# Side-chain changes in a nanobody directed at a Sebaldella barrel protein

The target is a stress responsive alpha-beta barrel domain protein from Sebaldella, and the sequence used may be a single domain of it. The binding site combines helical surface with part of the neighbouring beta strands. The binder is a 117-residue nanobody (VHH). All structures and all effects on binding described here are computed, not measured.

Target sequence: MIVHIVFFKLKNYPVGIKELKENIAALKDKIKEIREFQVGEDFSREDRSYDLALYSAFDTKEDLESYAINKDHLEVINNYVKVYCDHTKVVDFEK

Starting nanobody: EVQLVESGGGLVQPGGSLRLSCVGSGRTIRTNAMGWYRQAPGQEPEFLARIFTSGNTDYADSVKGRFTISRDLAKSTVYLQMDYLKPEDTAVYYCNAIQRDWFGPAWGQGTQVTVSS

The predicted pose of the binder on its target:
Amino acid sequence: MIVHIVFFKLKNYPVGIKELKENIAALKDKIKEIREFQVGEDFSREDRSYDLALYSAFDTKEDLESYAINKDHLEVINNYVKVYCDHTKVVDFEK
Amino acid sequence: EVQLVESGGGLVQPGGSLRLSCVGSGRTIRTNAMGWYRQAPGQEPEFLARIFTSGNTDYADSVKGRFTISRDLAKSTVYLQMDYLKPEDTAVYYCNAIQRDWFGPAWGQGTQVTVSS
Repeated sequence: MIVHIVFFKLKNYPVGIKELKENIAALKDKIKEIREFQVGEDFSREDRSYDLALYSAFDTKEDLESYAINKDHLEVINNYVKVYCDHTKVVDFEK
Repeated sequence: EVQLVESGGGLVQPGGSLRLSCVGSGRTIRTNAMGWYRQAPGQEPEFLARIFTSGNTDYADSVKGRFTISRDLAKSTVYLQMDYLKPEDTAVYYCNAIQRDWFGPAWGQGTQVTVSS
């Protein structure tokens, strides 16, 4: 099982965070490779905090790679992530 | 920063062969699935071939049997071998790196392939 964790930092918190959360979360029902998918907004709001986190899981590394190029995934990137986010950080690991 | 540079395009006769190269910066070829696409004027980009980080490959039906994707990790290069070329294969050919950072694929600038008698 491959775990893919992403932290999102917004350009101008909280602008766009609702749209980001909703549209990222909606991918769970659109992309067959997804086994686990949770999106959460940071509540601590400390200087070190990111703004939104994604926890996702896939059966294989190839499933994660296929997910990354899925058209629905790319639409969320182009219409929401690139519009509202400054950068991301990613950790991928095997459980 | 991911940088991808395609080369190997040119003019070729129908039935001919051509090998395209895509050189990637740093560990790009090793750590990402890589793809080849082509785009004719006024058209959407067309997927051709993909090589996963495992080395497994995937092809569009339109080029299966004629095109072969491969890589040389030591040279940081992905290849597209194109055989039995037809005039309809005329396009700009792009490689991309399929990144998982939620900012989308990284693309090269493309290389022109022209197939004409």

Numbering is sequential along each chain and follows no antibody scheme. In the starting model, the nanobody's CDR2 loop lies against target Glu62, Glu65 and Ile69, while CDR3 reaches between the helices and strands, placing its Trp102 among hydrophobic target residues. Each step applies one or two mutations to the running best, initially the starting nanobody, and is judged against it.

## The middle of CDR3

Step 1 introduces R100G/G104D. Carrying these mutations, the binder is predicted to attach less firmly. Its original Arg100 rests against target Leu64 and forms a salt bridge with Asp92, while its Gly104 only grazes target Leu74 and Ile77. The variant cannot be placed reliably on the target, so the cost of removing the arginine cannot be separated from that of putting a charge beside hydrophobic residues.

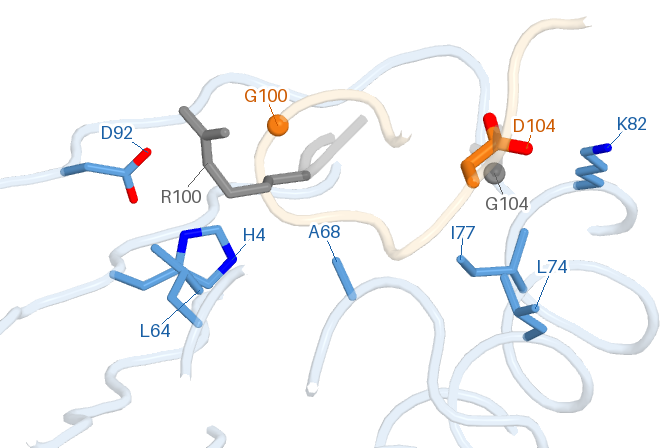
R100G/G104D laid onto the earlier pose near target Leu64, Leu74, Ile77 and Asp92, with old side chains gray, new ones orange and target residues blue. Here and below, any dashes link polar atoms that lie close in one sampled model; the discussion ignores those that don't recur across predictions.

Step 2 assesses D101I/G104A, and this variant is modelled as binding much less strongly than the running best. Binder Asp101 makes a backbone hydrogen bond to target Thr88, which isoleucine could in principle keep. With no dependable pose for the variant, contacts do not explain the loss.

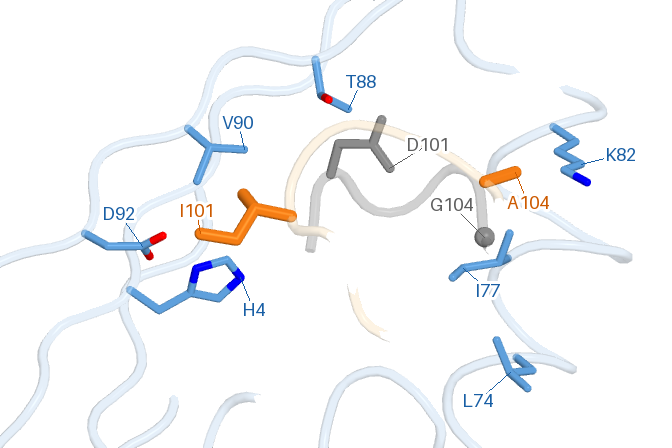
D101I/G104A laid onto the earlier pose near target Leu74, Ile77 and Thr88.

In step 3, under R100K/G104L, the computed interface becomes weaker. Lysine keeps the positive charge that binder Arg100 offers to target Asp92, though with less reach, and leucine adds bulk near target Leu74 and Ile77. The position of the binder is again uncertain.

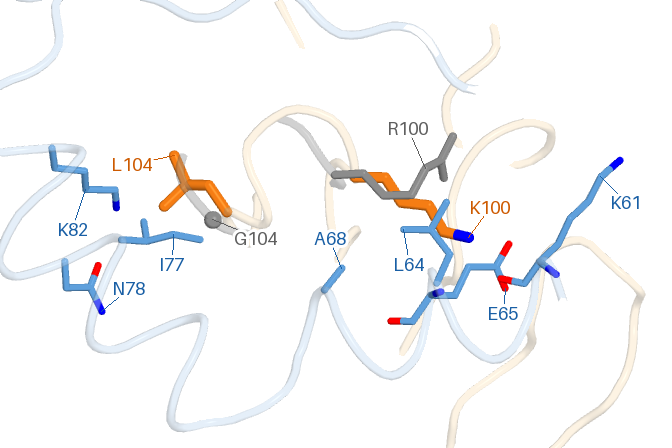
R100K/G104L laid onto the earlier pose near target Leu64, Ile77 and Lys82.

With G104L alone, in step 4, the binder is expected to bind far less tightly, and no convincing complex emerges. Leucine seems chemically suited to target Leu74 and Ile77, but glycine permits backbone conformations that other residues resist, and this version of the loop may depend on that freedom. The starting nanobody remains the running best.

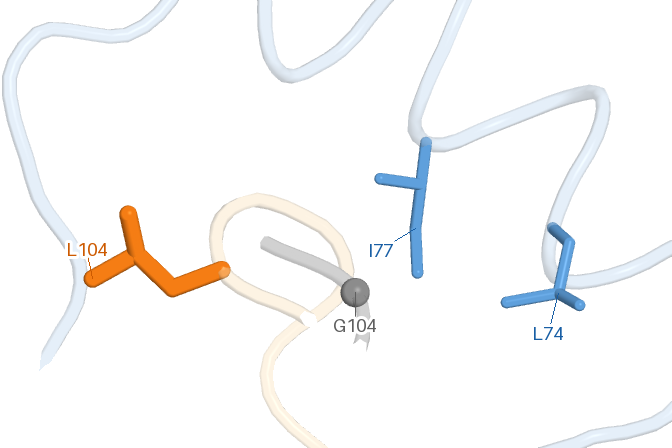
G104L laid onto the earlier pose beside target Leu74 and Ile77.

## The wider CDR3 surface and CDR1

Step 5 brings I98V/F103M, which is predicted to make the nanobody bind better. Its Val98 keeps the isoleucine's contacts with target Ala68 and Ile69. Its Phe103 lies against target Val81, Lys82, Cys85, His87 and Thr88, with a backbone hydrogen bond to Lys82, whereas the replacement Met103 retains only the Thr88 contact. Binder Ala33 and Asn56 also lose their packing against target Glu65 and Glu62, respectively. These losses do not explain a gain, although smaller or more flexible side chains might let the loop settle more easily. Both mutations are carried forward.

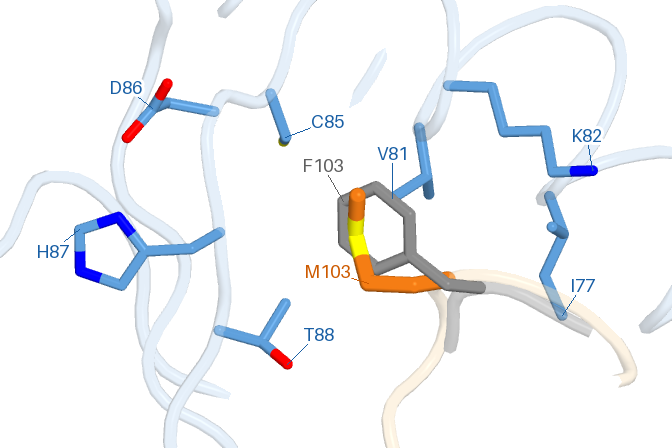
F103M beside target Val81, Lys82, Cys85, His87 and Thr88.

In step 6, R30S leaves the binder's predicted binding about the same. Neither arginine nor serine at this CDR1 position touches the target consistently, which fits the neutral result. A contact between binder Pro105 and target Leu74 shows up elsewhere, but the mutation is not kept.

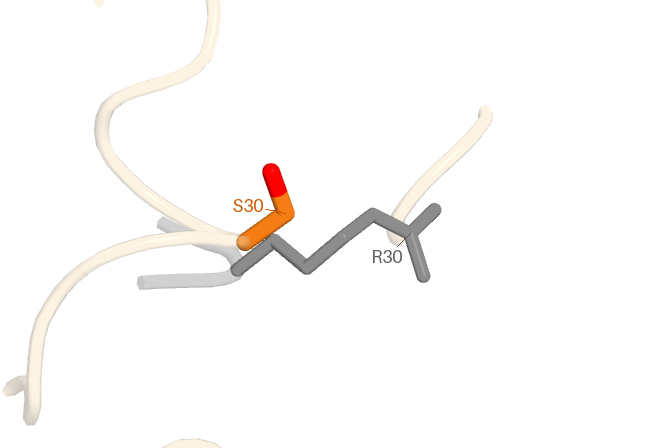
R30S, with no target residue close enough to be drawn.

Step 7 makes R100T, and with it the binder is predicted to attach far more firmly. In the running best, Arg100 has a backbone hydrogen bond to target His4, a contact with Leu64 and the salt bridge to Asp92. Threonine gives up the salt bridge and keeps the rest. Meanwhile binder Ala33 regains target Glu65, and binder Val98 loses target Ala68.

The salt bridge is evidently dispensable in the model. A plausible inference is that a short, beta-branched residue supports the backbone pairing with His4 without a long, charged side chain having to be accommodated. R100T joins the running best.

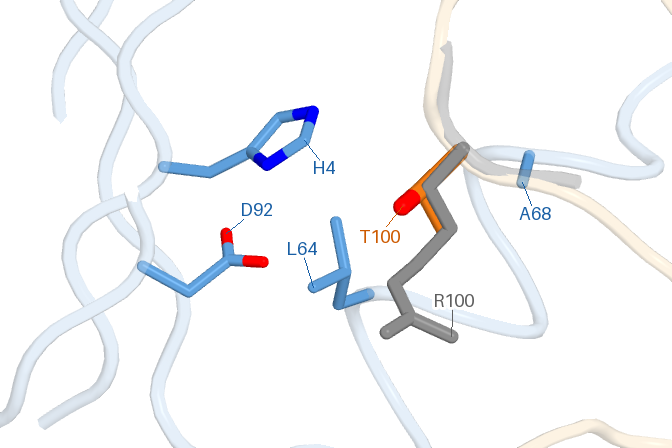
R100T among target His4, Leu64, Ala68 and Asp92.

The D101N/G104L variant of step 8 is computed to bind more strongly than the running best. Binder Asn101 keeps the backbone hydrogen bond to target Thr88 while shedding a negative charge. Where binder Gly104 only brushes target Ile77 and Lys82, Leu104 sits against both and against Leu74, as suits a nonpolar side chain. Binder Thr100 trades target Leu64 for Ala68, and binder Met103 leaves target Thr88.

G104L alone is predicted to be very costly in step 4, so its effect appears to depend on the surrounding loop, which now differs at positions 98, 100, 101 and 103. Credit belongs to the pair, and both mutations are retained.

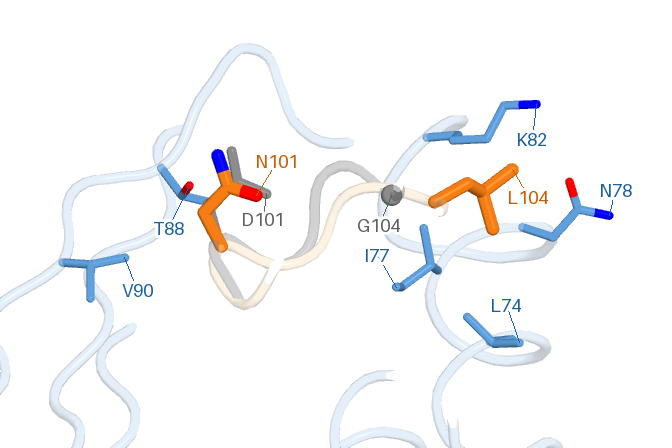
D101N/G104L near target Leu74, Ile77, Lys82 and Thr88.

Under T100M/L104D, in step 9, the modelled interface becomes much weaker. Binder Met100 touches target Leu64 and Glu65 but lacks the threonine's Ala68 contact and its backbone hydrogen bond to His4. Binder Asp104 forms a salt bridge with target Lys82 while abandoning Leu74 and Ile77. Either loss could be responsible, and the new ion pair does not compensate.

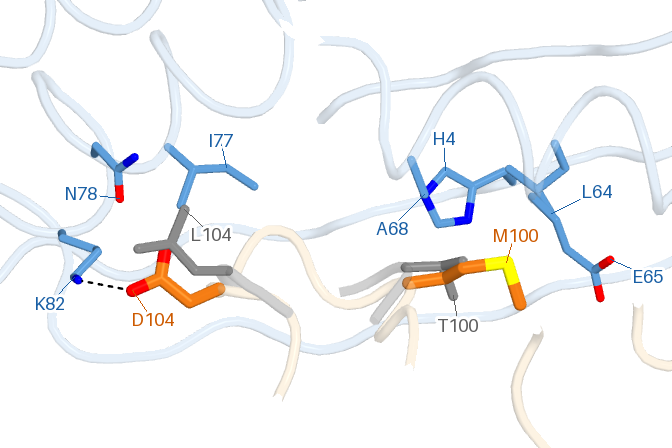
T100M/L104D near target His4, Leu64, Glu65, Ile77 and Lys82.

## CDR2, the hydrophobic pocket and neighbouring positions

With F52M/N101D, in step 10, the binder is expected to bind much less tightly. The ring of its Phe52 lies across target Glu62 and Glu65, a flat surface that methionine cannot reproduce, and the second mutation restores the charge at the position bonded to target Thr88. No reliable pose is found, and the two effects cannot be separated.

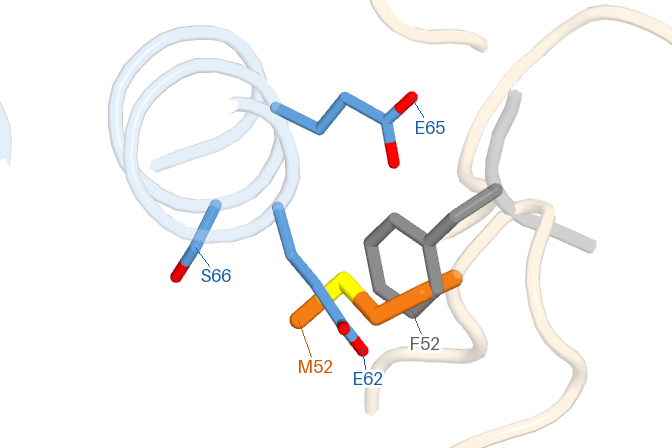
F52M beside target Glu62, Glu65 and Ser66.

Step 11 tries N101L/W102Y, for which the prediction is far worse binding. Binder Trp102 occupies a pocket formed by target Val6, Phe8, Ile24, Leu27, Leu54, His73, Val76, Ile77 and Val81. Tyrosine is smaller and would bring a hydroxyl into these largely nonpolar surroundings. That is a reasonable suspect, but binder Asn101 changes too, and the variant's placement is uncertain.

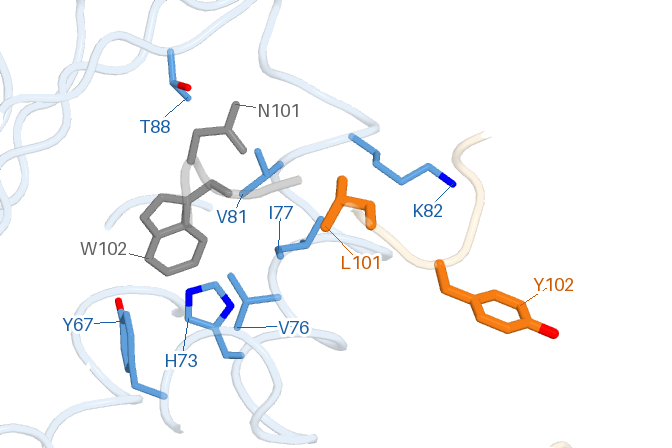
N101L/W102Y laid onto the earlier pose near target His73, Val76, Ile77, Val81 and Thr88.

In step 12, F52I/S54A renders the nanobody a much poorer binder in the model. The pair removes both its aromatic cover over target Glu62 and Glu65 and the Ser54 hydroxyl that hydrogen bonds to Glu62. The variant finds no settled position, which suggests that CDR2 helps to locate the binder, without showing which residue matters more.

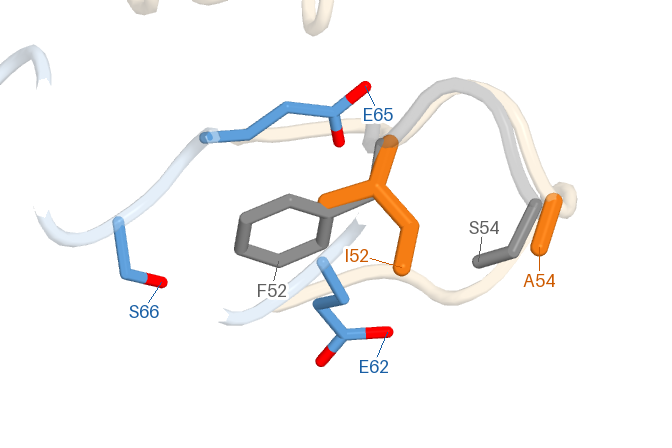
F52I/S54A laid onto the earlier pose beside target Glu62, Glu65 and Ser66.

Carrying I29V/M103F, in step 13, the binder is predicted to attach far less firmly, and its pose becomes unreliable. Its Ile29 has no persistent target contact and its Met103 only skims target Ile77, so lost contacts offer little explanation. The restored phenylalanine may fit the remodelled loop badly, or the valine may disturb CDR1 from within.

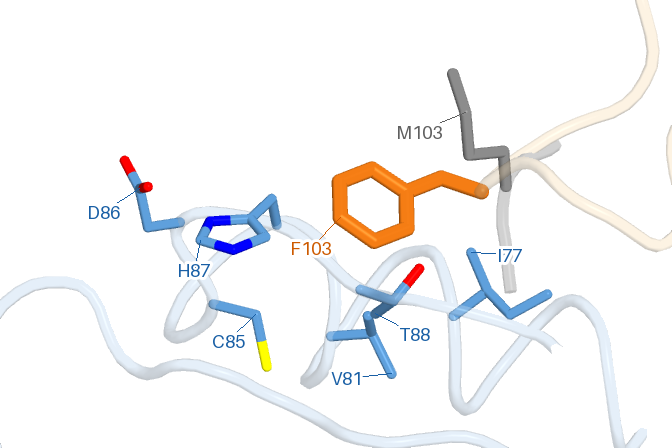
M103F near target Ile77, Val81, His87 and Thr88.

Step 14 assesses P105F, which is computed to bind much less strongly than the running best. Binder Pro105 rests against target Leu74, and its ring also restricts the backbone near the end of CDR3. Phenylalanine removes that restraint and adds bulk. Either might unseat the loop, but there is no trustworthy pose to check.

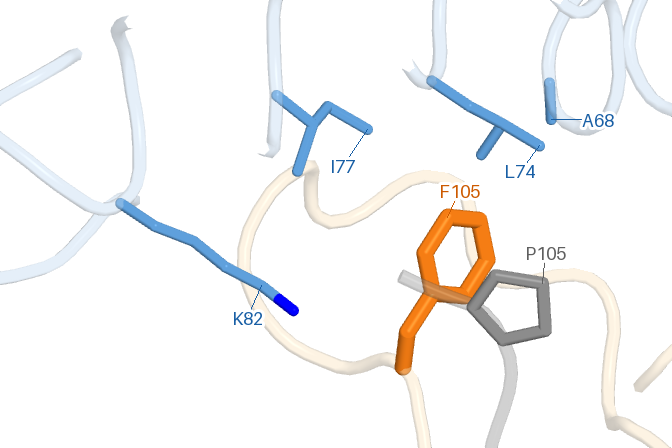
P105F near target Ala68, Leu74, Ile77 and Lys82.

Under S54D/M103Q, in step 15, the predicted interface becomes far weaker. Binder Asp54 still touches target Glu62, but the serine's hydrogen bond gives way to two negative charges close together. Binder Gln103 grazes target Ile77 much as methionine does. Repulsion is the likelier cause, although neither mutation is tested alone.

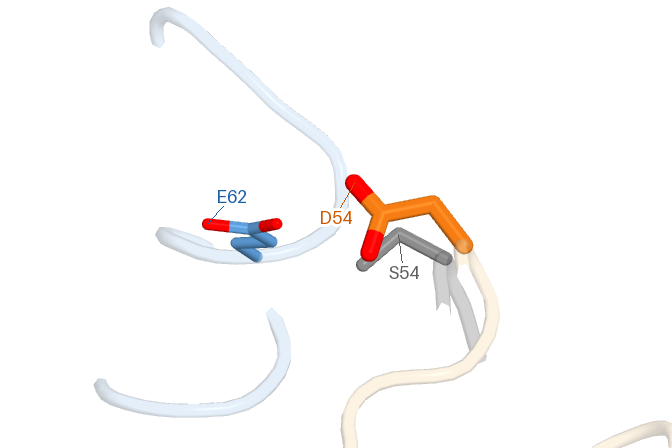
S54D beside target Glu62.

With the reversion T100R, in step 16, the binder is expected to bind far less tightly. Its Arg100 keeps the backbone hydrogen bond to target His4, exchanges Ala68 for Leu64 and recovers the Asp92 salt bridge. This mirrors step 7: in two different backgrounds, the model strongly prefers threonine despite the ion pair available to arginine.

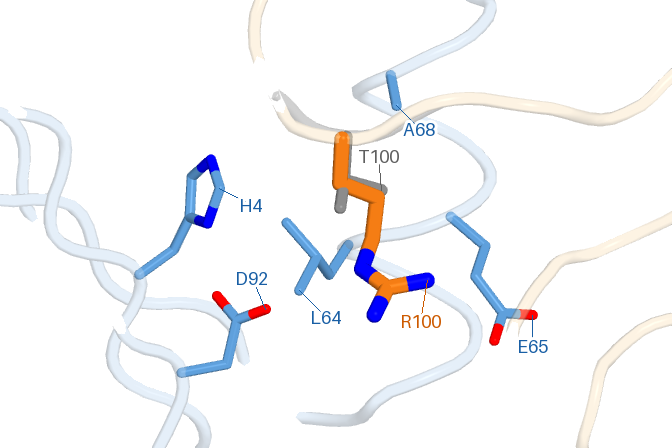
T100R among target His4, Leu64, Ala68 and Asp92.

In step 17, A33S/F52Y is predicted to make the nanobody bind worse. Its Ser33 still meets target Glu65, and its Tyr52 still covers target Glu62 and Glu65, so the contacts do not account for the decline. Each mutation adds a hydroxyl, which may be costly to shield from water without a new hydrogen bond.

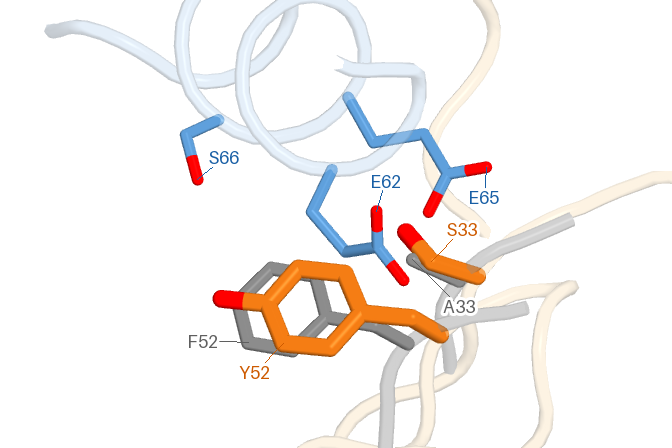
A33S/F52Y beside target Glu62, Glu65 and Ser66.

In step 18, W102F greatly weakens the binder's modelled hold on the target. Phenylalanine stays in the pocket but no longer reaches target Leu27 or Val76, and a new contact between binder Leu104 and target Asn78 does not make up for it. Since the mutation is made alone, it indicates that being aromatic is not enough and that the larger indole ring probably fills the pocket better.

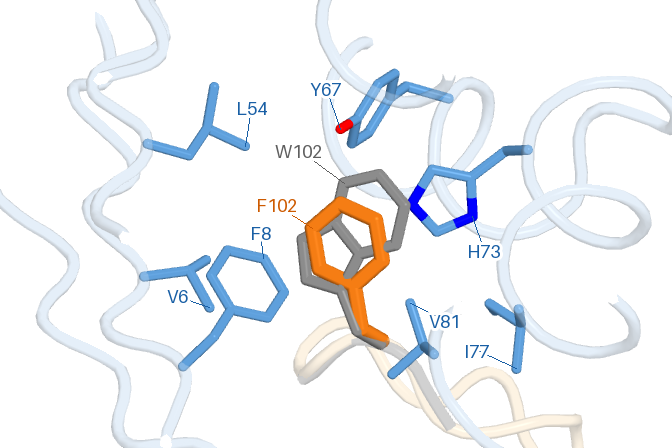
W102F among target Val6, Phe8, Leu54, His73, Ile77 and Val81.

Carrying N101L/W102H, in step 19, the binder is predicted to attach much less firmly, with no credible pose. Histidine is smaller and more polar than the binder's Trp102, so a poor match to the pocket would agree with the other replacements. However, N101L, at the position bonded to target Thr88, may also contribute.

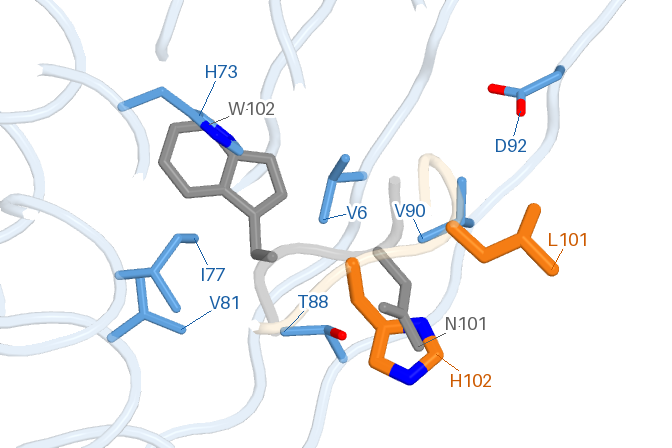
N101L/W102H laid onto the earlier pose near target Val6, Ile77, Val81 and Thr88.

## The assembled interface

The best design overall is that of step 8, which carries I98V/R100T/D101N/F103M/G104L, all in CDR3. It is predicted to bind far better than the starting nanobody, and its interface is modelled with confidence.

Final nanobody: EVQLVESGGGLVQPGGSLRLSCVGSGRTIRTNAMGWYRQAPGQEPEFLARIFTSGNTDYADSVKGRFTISRDLAKSTVYLQMDYLKPEDTAVYYCNAVQTNWMLPAWGQGTQVTVSS

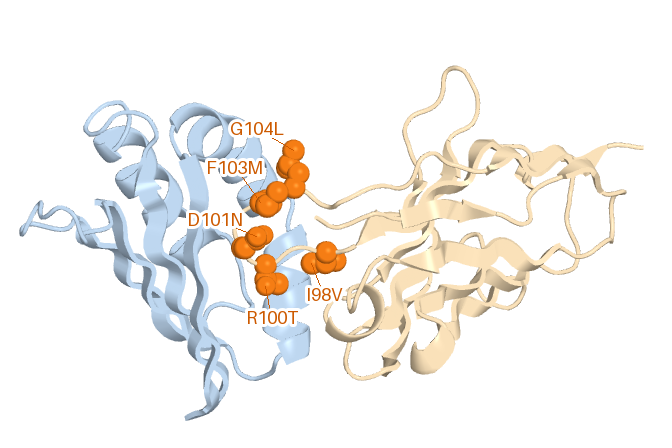
The whole final complex, with the target pale blue, the binder pale orange and the side chains that differ from the start as orange spheres.

## What the target asks of a binder

The predictions favor tryptophan at binder position 102, filling the pocket between the target's helices and strands. Beside it they favor threonine at 100, whose backbone bonds to target His4, and the best design has a neutral asparagine at 101, whose backbone bonds to target Thr88. Proline at 105 is preferred to phenylalanine against target Leu74. Leucine at 104 covers target Leu74, Ile77 and Lys82, but is favored only with the remodelled loop, including Val98 and Met103.

At the acidic helix face, the predictions favor keeping binder Ala33 and Phe52 against the target's glutamates, with the small polar residues Thr53, Ser54 and Asn56 hydrogen bonding to target Glu65 or Glu62. Binder Arg50 and Val98 complete this side against target Ile69.

The clearest things to avoid are a smaller ring at binder position 102 and arginine at 100. Paired mutations also argue, less directly, against aspartate at 54 or 104, large aliphatic residues at 101 and replacing Phe52. Overall, the predictions favor a well-filled pocket and intact backbone hydrogen bonds over added salt bridges.